The target was a PTS EIIA type-4 domain-containing protein.

Target sequence: MKPNLLLLSHGKMAQEALNSAEMIAGKIENVAVVSMAADDGLSGTIAKIQAAVDPTVPTIALADLLGGTPCNSVVNVAATIPNLHVMAGLNLGMIIDYALSSEQDVDKLMQQLAQTGTQGVQIVKDDELDLDDLDE

Starting binder sequence: MSLDEIMREAKRILKEQFRELIKGMSPKKRRDALRAYRFLRRLAVRRLRSIREKFRNGEFSYEEASREIDIALRRARRALANLIKLL

A model of the two together, with the target as the first chain:
Amino acid sequence: MKPNLLLLSHGKMAQEALNSAEMIAGKIENVAVVSMAADDGLSGTIAKIQAAVDPTVPTIALADLLGGTPCNSVVNVAATIPNLHVMAGLNLGMIIDYALSSEQDVDKLMQQLAQTGTQGVQIVKDDELDLDDLDE
Amino acid sequence: MSLDEIMREAKRILKEQFRELIKGMSPKKRRDALRAYRFLRRLAVRRLRSIREKFRNGEFSYEEASREIDIALRRARRALANLIKLL
Repeated sequence: MKPNLLLLSHGKMAQEALNSAEMIAGKIENVAVVSMAADDGLSGTIAKIQAAVDPTVPTIALADLLGGTPCNSVVNVAATIPNLHVMAGLNLGMIIDYALSSEQDVDKLMQQLAQTGTQGVQIVKDDELDLDDLDE
Repeated sequence: MSLDEIMREAKRILKEQFRELIKGMSPKKRRDALRAYRFLRRLAVRRLRSIREKFRNGEFSYEEASREIDIALRRARRALANLIKLL
């Protein structure tokens, strides 16, 4: 069974990233979103996370910004939930990668998502690409 | 059919779908589309290689690996069609 995905962000960023990913990949199952409102603070965000997480299912939490309150809140919750694993640096490509994957191993999936997320951050260059170069 | 042959066919099908989707595009638009295709193909190929490894180590039967390749191909084809349409 593929781990659940929990997306977290300041404001609605995570929800909109999910909406964008679904435009491409279609409906994505096993994904929940926690949006931190300006007045939630640490405790309000923790409460939202606790309501969204099934502690009996392996879950990858993917927060917008390392060190931000969404990330810190889910790290706090994960201290008492062994099935909850935390990543930061959410971007669109990571959600698409999750949608296309059937990987069930949490550690392998986290490494896969991290690779996709970092590889998706590029300075756009004027490349000469040929479809035949992709026959590999 | 061997698993390697099924994987090669899956890759071929995805590439041919891409070629059809970009027919009539300008050179500039084809370049943009090719970048999008590279992204999705990389994810698909990584998944196919993972399925093959699970077959080789006994985690998947041939039937399970074949089914997982079919699922991976269907997902990649859907994403490719949507992404190119939305360029």

All structures, and all judgments of whether an edit strengthened, weakened or preserved binding, were computed rather than measured.

The first design carried K15Q and A76V, and its predicted interaction kept roughly the strength of its parent, the starting binder. In the binder's first helix, Lys15 had formed a salt bridge with target Asp135, whereas the neutral glutamine only grazed target Leu131. Val76, in the binder's third helix, just reached target Leu100. The salt bridge appeared dispensable, at least in this pairing. Neither edit was kept.

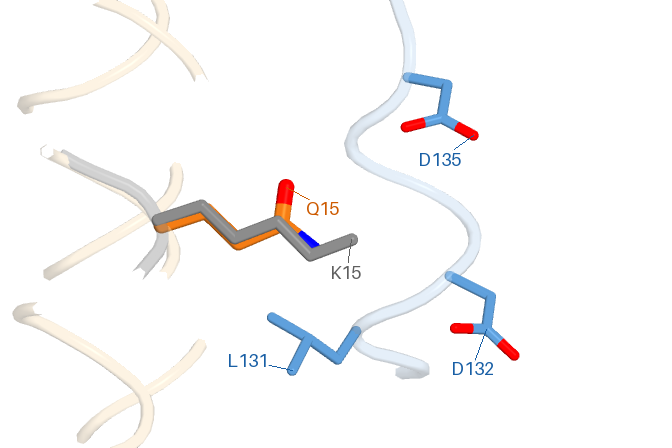
K15Q, with the old side chain in gray, the new one in orange, and target Leu131, Asp132 and Asp135 in blue. Throughout, dashed lines are the polar contacts of just the one model drawn; only those that persist from model to model count as bonds in the text.

The binder with R38A and R46M, both in the second helix, was predicted to match the parent. Binder Ala38 still touched target Leu134. Binder Arg46 had made a salt bridge to target Asp97 and hydrogen bonds to target Gln115 and Thr116; methionine retained only the packing against target Gln112. New contacts, from binder Leu43 to target Thr116 and binder Ser50 to target Glu103, may have compensated. The parent stayed as it was.

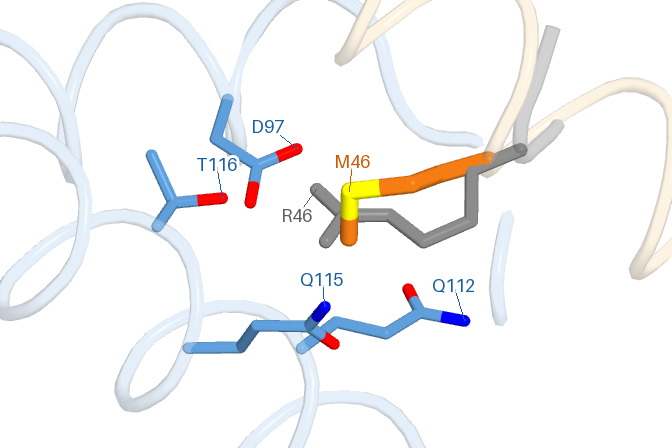
R46M beside target Asp97, Gln112, Gln115 and Thr116.

For P27R with L83W, the computed verdict was a gain. In the binder's second helix, Arg27 reached target Leu131, where proline had made no lasting contact. In its third, Trp83 lay against target Ile24 as leucine had, perhaps covering it with a broader nonpolar face. Binder Phe18, Arg19 and Tyr37 also made new contacts with target Leu134, although Arg19 lost its salt bridge to target Asp132. Neither edit could be credited alone, and both passed into the new parent.

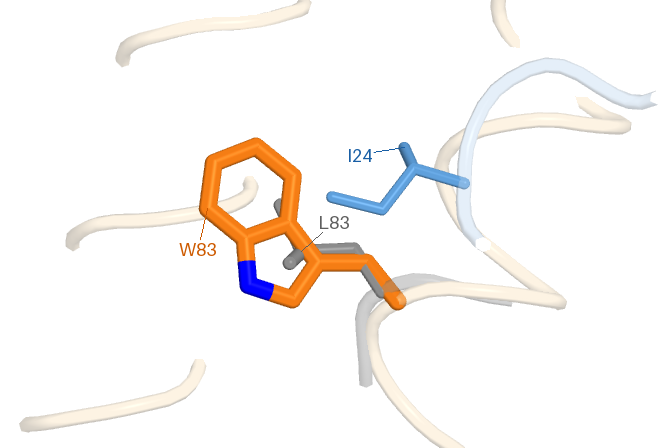
L83W beside target Ile24.

What R31K and R46Q did was reduce predicted binding. Binder Lys31 rested on target Leu129 much as arginine had. Binder Gln46 stayed against target Gln112 but lacked the salt bridge to target Asp97 and the hydrogen bond to target Thr116. Those losses offered a plausible explanation, though an incomplete one, since the methionine design had tolerated losing the same bridge. The edits were dropped.

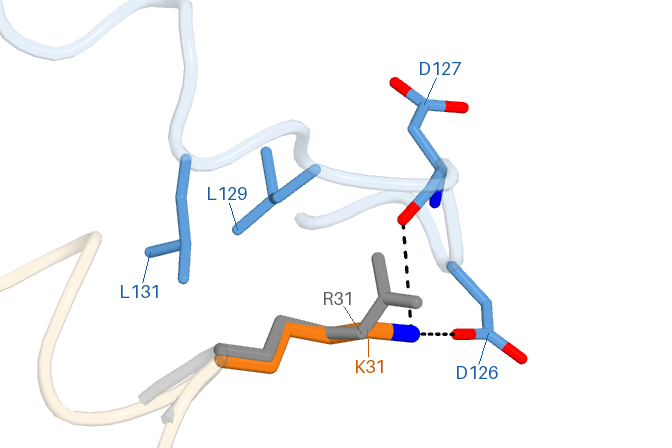
R31K among target Asp126, Asp127, Leu129 and Leu131.

The A44F and K54Y edits, both in the second helix, seemed to help modelled binding. Binder position 44 had no persistent contact with the target before or after. At binder position 54, a salt bridge to target Glu103 gave way to a hydrogen bond and packing with the same residue. Tyrosine offers both a hydroxyl and a flat ring, which may have suited this polar target loop, although an indirect effect of the phenylalanine could not be excluded. This design became the parent.

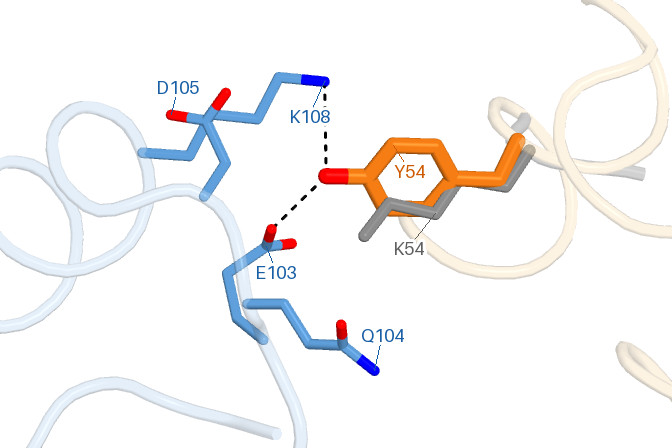
K54Y with target Glu103, Gln104, Asp105 and Lys108.

The third-helix pair R75W and R78Y was flagged for a large predicted loss of affinity. Binder Arg75, despite lying near the like charge of target Lys2, had hydrogen-bonded to target Ser102 and the backbone of target Ser101. Tryptophan preserved only the contact with target Leu100. Binder Tyr78 settled against target Ala25, which arginine had merely brushed. The added ring packing may have been a poor exchange for the polar bonds, and neither edit was kept.

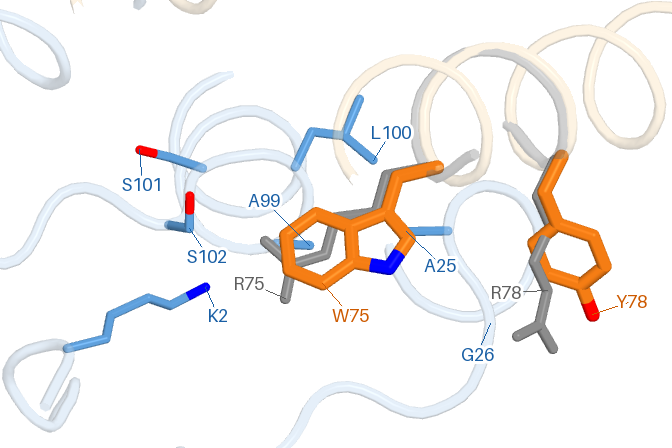
R75W and R78Y with target Lys2, Ala25, Gly26 and Ala99 through Ser102.

The interaction made by the R38E and R46K design lost predicted strength against the parent. Binder position 38 shifted from target Glu136 to target Leu134, now bringing a negative charge to the target's acidic tail. Binder Lys46 hydrogen-bonded to target Gln115 but, though still positive, did not bridge to target Asp97. The binder's first helix also lost packing against target Leu134. Either charge repulsion or lysine's shorter reach could have contributed, and the parent was retained.

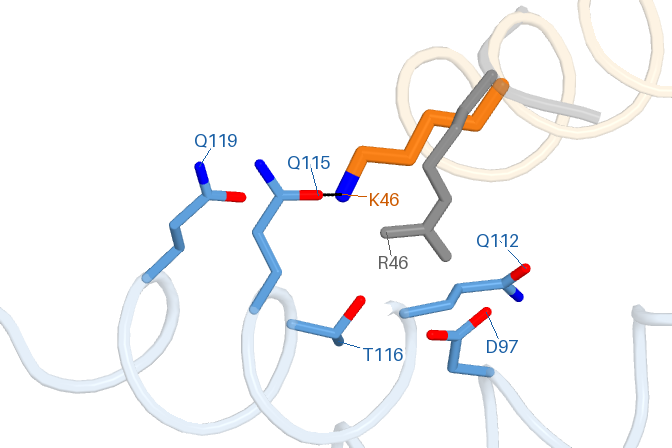
R46K near target Asp97, Gln112, Gln115, Thr116 and Gln119.

The binder with R49E and R78N was about level with the parent in predicted binding. Binder position 49, in the second helix, engaged the target with neither charge. Binder Asn78 skimmed target Ile24, Ala25 and Gly26, much as arginine had. Both positions appeared peripheral, which would explain why even a charge reversal was tolerated. The edits were not carried forward.

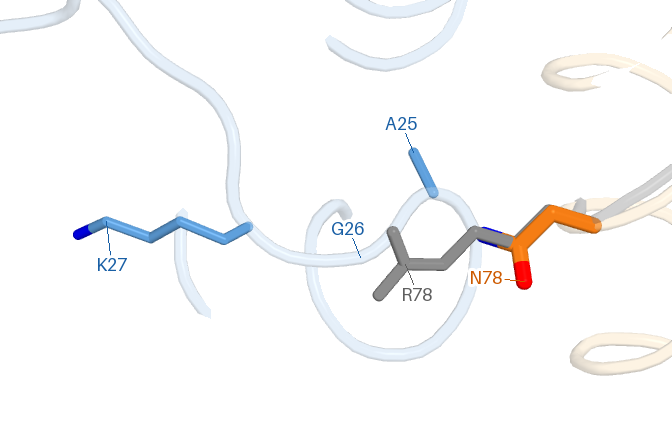
R78N next to target Ala25, Gly26 and Lys27.

R46H was assessed alone, and the computed verdict was a loss. Histidine remained against target Gln112 but gave up the salt bridge to target Asp97 and the hydrogen bonds to target Gln115 and Thr116. Farther away, binder Tyr37 and Arg41 lost backbone hydrogen bonds to the target's tail. With no accompanying edit, the loss belonged to this substitution, probably because a short, mostly neutral ring could not reproduce arginine's reach and bonding. Arginine stayed.

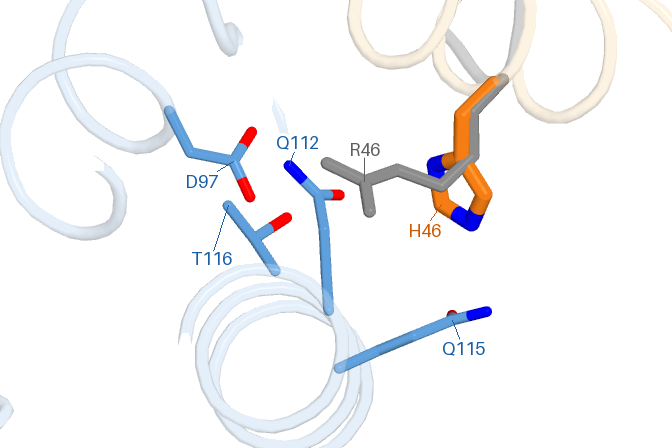
R46H with target Asp97, Gln112, Gln115 and Thr116.

The net effect of F18V and A79I was to weaken predicted binding. In the binder's first helix, the smaller Val18 met target Leu131 instead of Leu134, and binder Lys15 and Arg19 also left Leu134. In its third helix, Ile79 touched target Ala25 and Leu100, whereas alanine had sat against target Ile24. Removing bulk at one site or adding it at the other may have disturbed the fit. Both edits were discarded.

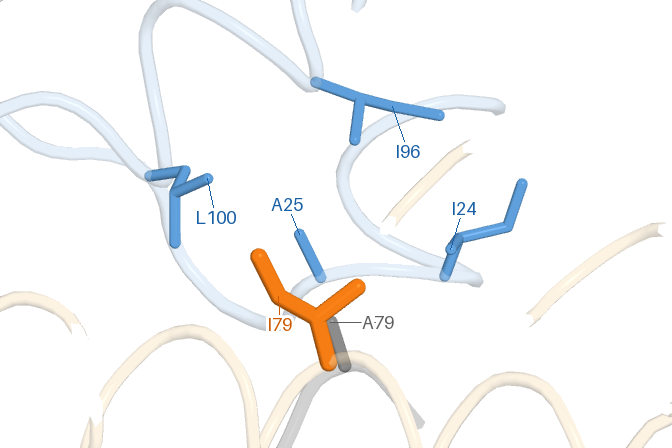
A79I among target Ile24, Ala25, Ile96 and Leu100.

The single edit R47D, in the second helix, appeared to improve computed binding. Arginine had touched target Ser102 and formed a salt bridge with target Glu103. Aspartate instead nestled against target Ser101 and Ser102, hydrogen-bonding to both the backbone and the side chain of the latter. Binder Arg75 lost its bond to that serine, but binder Ile51 now touched it, binder Phe60 met target Gln104, and binder Tyr54 bonded to the backbone of target Asp105. A short hydrogen-bond acceptor apparently let this target loop settle more closely, outweighing the lost charge pair. The design became the parent.

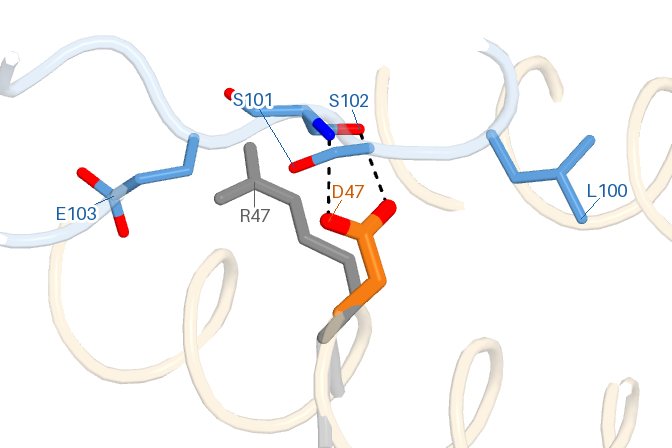
R47D beside target Leu100, Ser101, Ser102 and Glu103.

F39R with D47E drew a flag for a steep drop in predicted affinity. In the binder's second helix, Phe39 had covered target Gly93, Ile96 and Thr116, a largely nonpolar patch that arginine scarcely engaged. Binder Glu47 kept the backbone bond to target Ser102 but lost the side-chain bond, and binder Ile51 and Phe60 lost their contacts with that loop. Each edit plausibly did harm, but their shares could not be separated. The parent was unchanged.

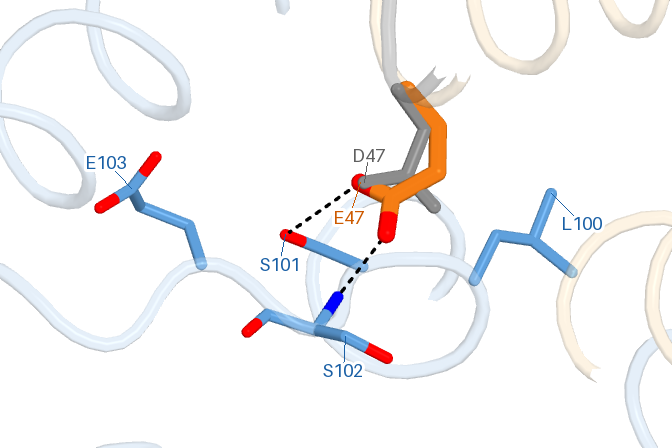
D47E with target Leu100 through Glu103.

The modelled interaction of the R35K and A79R design was far weaker than the parent's. In the binder's second helix, Arg35 had hydrogen-bonded to the backbone of target Lys125, while lysine simply lay against target Leu129. Binder Arg79 gained backbone bonds to target Ala25 and Ala99 but surrendered alanine's contacts with target Ile24 and Leu100. A long, charged side chain may have fitted badly at that nonpolar site despite its new bonds. Neither edit was retained.

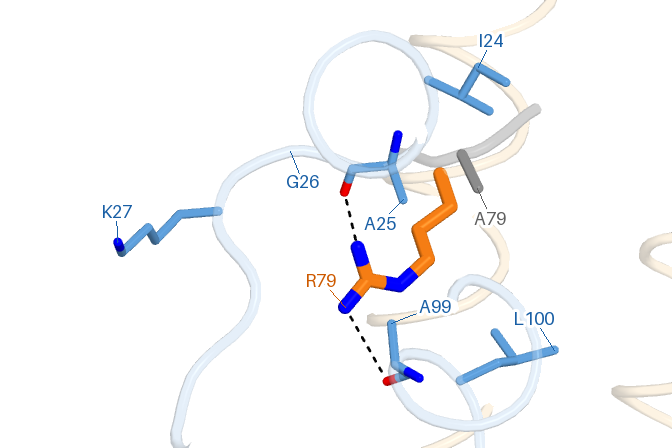
A79R among target Ile24 through Lys27, Ala99 and Leu100.

The binder with R31Y and R46K was predicted to underperform the parent. Binder Tyr31 preserved the contact with target Leu129. Binder Lys46 touched target Gln112 and bonded to target Gln115, but missed target Asp97 and Thr116. Lysine had now accompanied a loss with different partner edits, suggesting that positive charge alone could not replace arginine's branched, hydrogen-bonding tip. The edits were set aside.

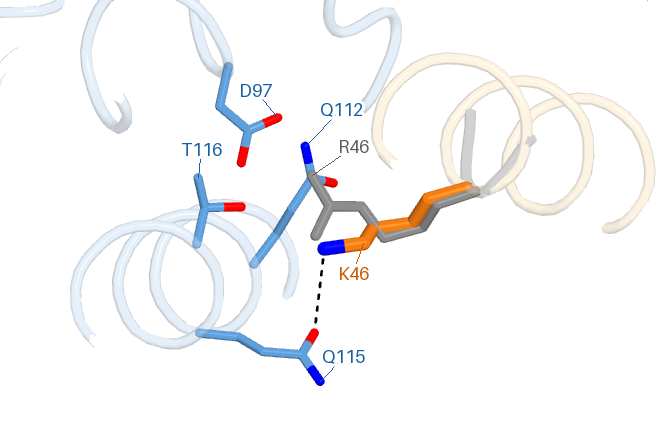
R46K beside target Asp97, Gln112, Gln115 and Thr116.

For N82I alone, the computed verdict was a large loss. In the binder's third helix, Asn82 had both touched target Ile24 and hydrogen-bonded to its backbone. Isoleucine kept the touch, but its side chain could not make the bond. Binder Ala79 also parted from target Ile24, and binder Leu86 from target Met23. The amide therefore probably held this stretch of helix in position for its neighbours to pack, and asparagine was kept.

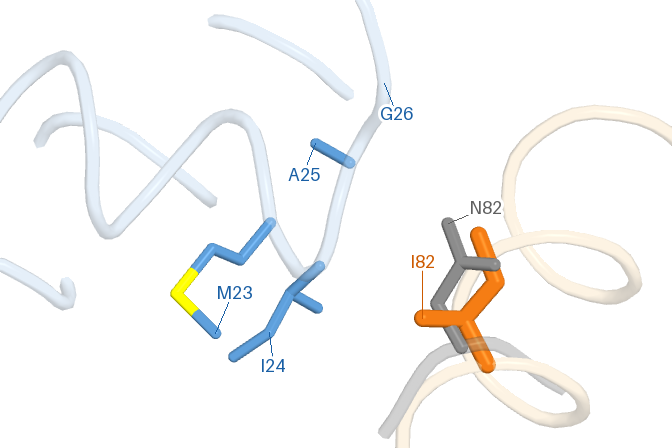
N82I next to target Met23, Ile24, Ala25 and Gly26.

What R35Y and D47W did together was lower expected binding. Binder Tyr35 leaned on target Leu129 without arginine's bond to the backbone of target Lys125. Binder Trp47 spread across target Ser101, Ser102 and Glu103 but made none of aspartate's hydrogen bonds, and binder Ser50 and Tyr54 also lost bonds to that loop. At both sites, aromatic packing seemed a poor substitute for directional polar contacts. The parent stood.

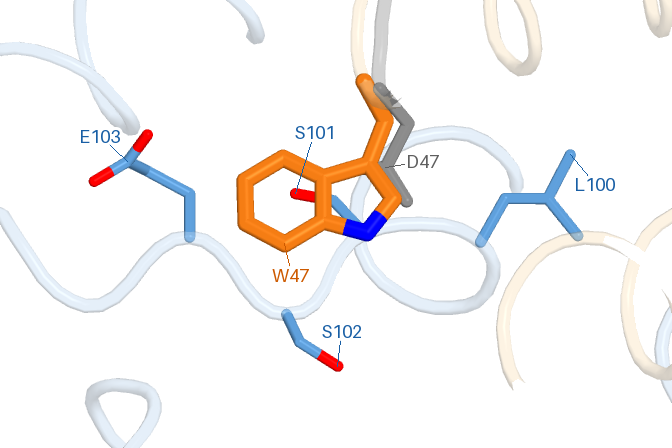
D47W near target Leu100, Ser101, Ser102 and Glu103.

The R30W and Y54L edits seemed to hurt predicted binding. In the binder's second helix, Trp30 found target Leu129 and Leu131, where arginine had made no regular contact. Binder Leu54, however, no longer engaged the target, forfeiting tyrosine's hydrogen bonds to target Glu103 and the backbone of target Gln104 and Asp105. The loss at this loop probably outweighed the new packing at the tail, and both edits were dropped.

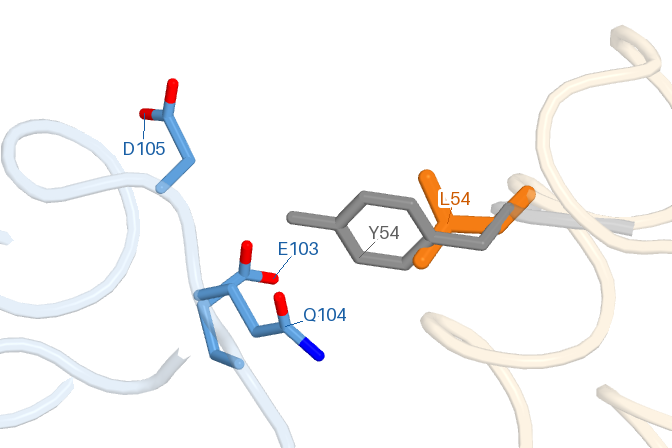
Y54L with target Glu103, Gln104 and Asp105.

L43E with A79Y was flagged for a severe loss of modelled affinity. In the binder's second helix, Leu43 had rested against target Asp97. Glutamate gained a hydrogen bond to target Thr116 but placed a negative charge beside that aspartate. Binder Tyr79 added contacts with target Ala25 and Ala99, while binder Arg19 and Tyr37 lost interactions with target Leu134. Repulsion, crowding by the larger ring, or both could have been responsible. Neither edit was adopted.

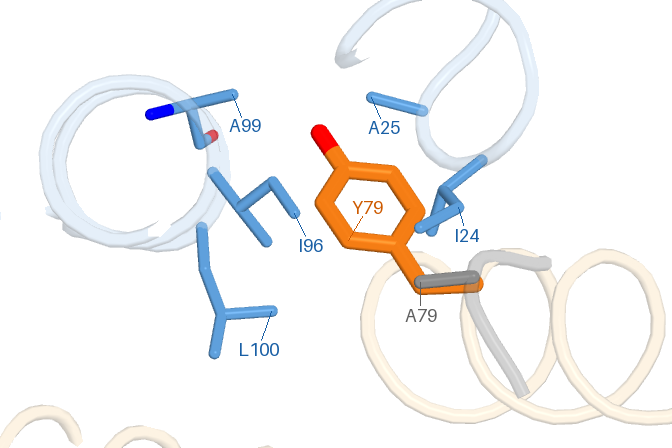
A79Y among target Ile24, Ala25, Ile96, Ala99 and Leu100.

The interaction made by the R42T and R75Q design fell below the parent's in predicted strength. In the binder's second helix, Arg42 had only brushed target Gln119, and threonine made no lasting contact. Binder Gln75 removed the like charge near target Lys2, but it lost the backbone bond to target Ser101 and only grazed target Leu100. That was the likelier cause, although the pairing did not isolate it. The edits were discarded.

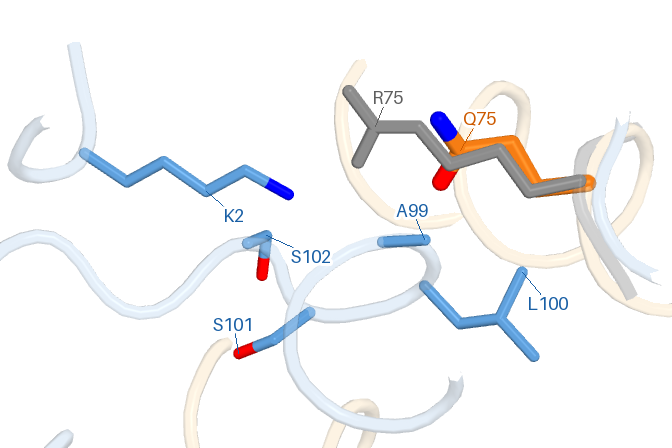
R75Q with target Lys2 and Ala99 through Ser102.

The best design overall carried P27R, A44F, R47D, K54Y and L83W, and was predicted to bind far better than the starting binder, with a confidently modelled interface.

Final binder sequence: MSLDEIMREAKRILKEQFRELIKGMSRKKRRDALRAYRFLRRLFVRDLRSIREYFRNGEFSYEEASREIDIALRRARRALANWIKLL

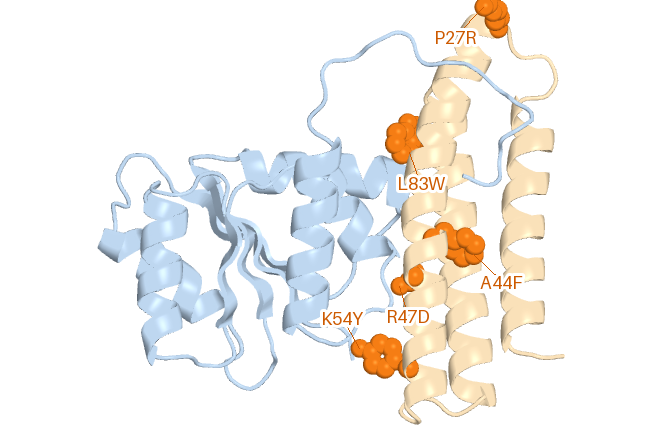
The whole final complex, with the target in pale blue, the binder in pale orange, and side chains that differ from the start as orange spheres.

The predictions favored a binder that met the target's Ser101 to Asp105 loop with well-placed hydrogen bonds: a short acceptor at binder position 47, tyrosine at 54 and arginine at 75. They also favored binder Asn82 against the backbone of target Ile24, and binder Arg46 opposite target Asp97, although methionine was tolerated there in one pairing. The evidence was cleanest for binder positions 46, 47 and 82, each of which was edited alone.

Paired edits suggested the remaining preferences. On the binder, these were nonpolar Phe39 and Leu43 against the target helix bearing Ile96, and a small Ala79 and broad Trp83 beside target Ile24. Along the target's acidic, leucine-bearing tail, the favored binder offered aromatic and basic residues such as Phe18 and Arg35. The predictions disfavored designs that put bulk at binder position 79, charge at 39 or an acid beside target Asp97, and those that traded hydrogen bonds to the target's backbone for packing alone.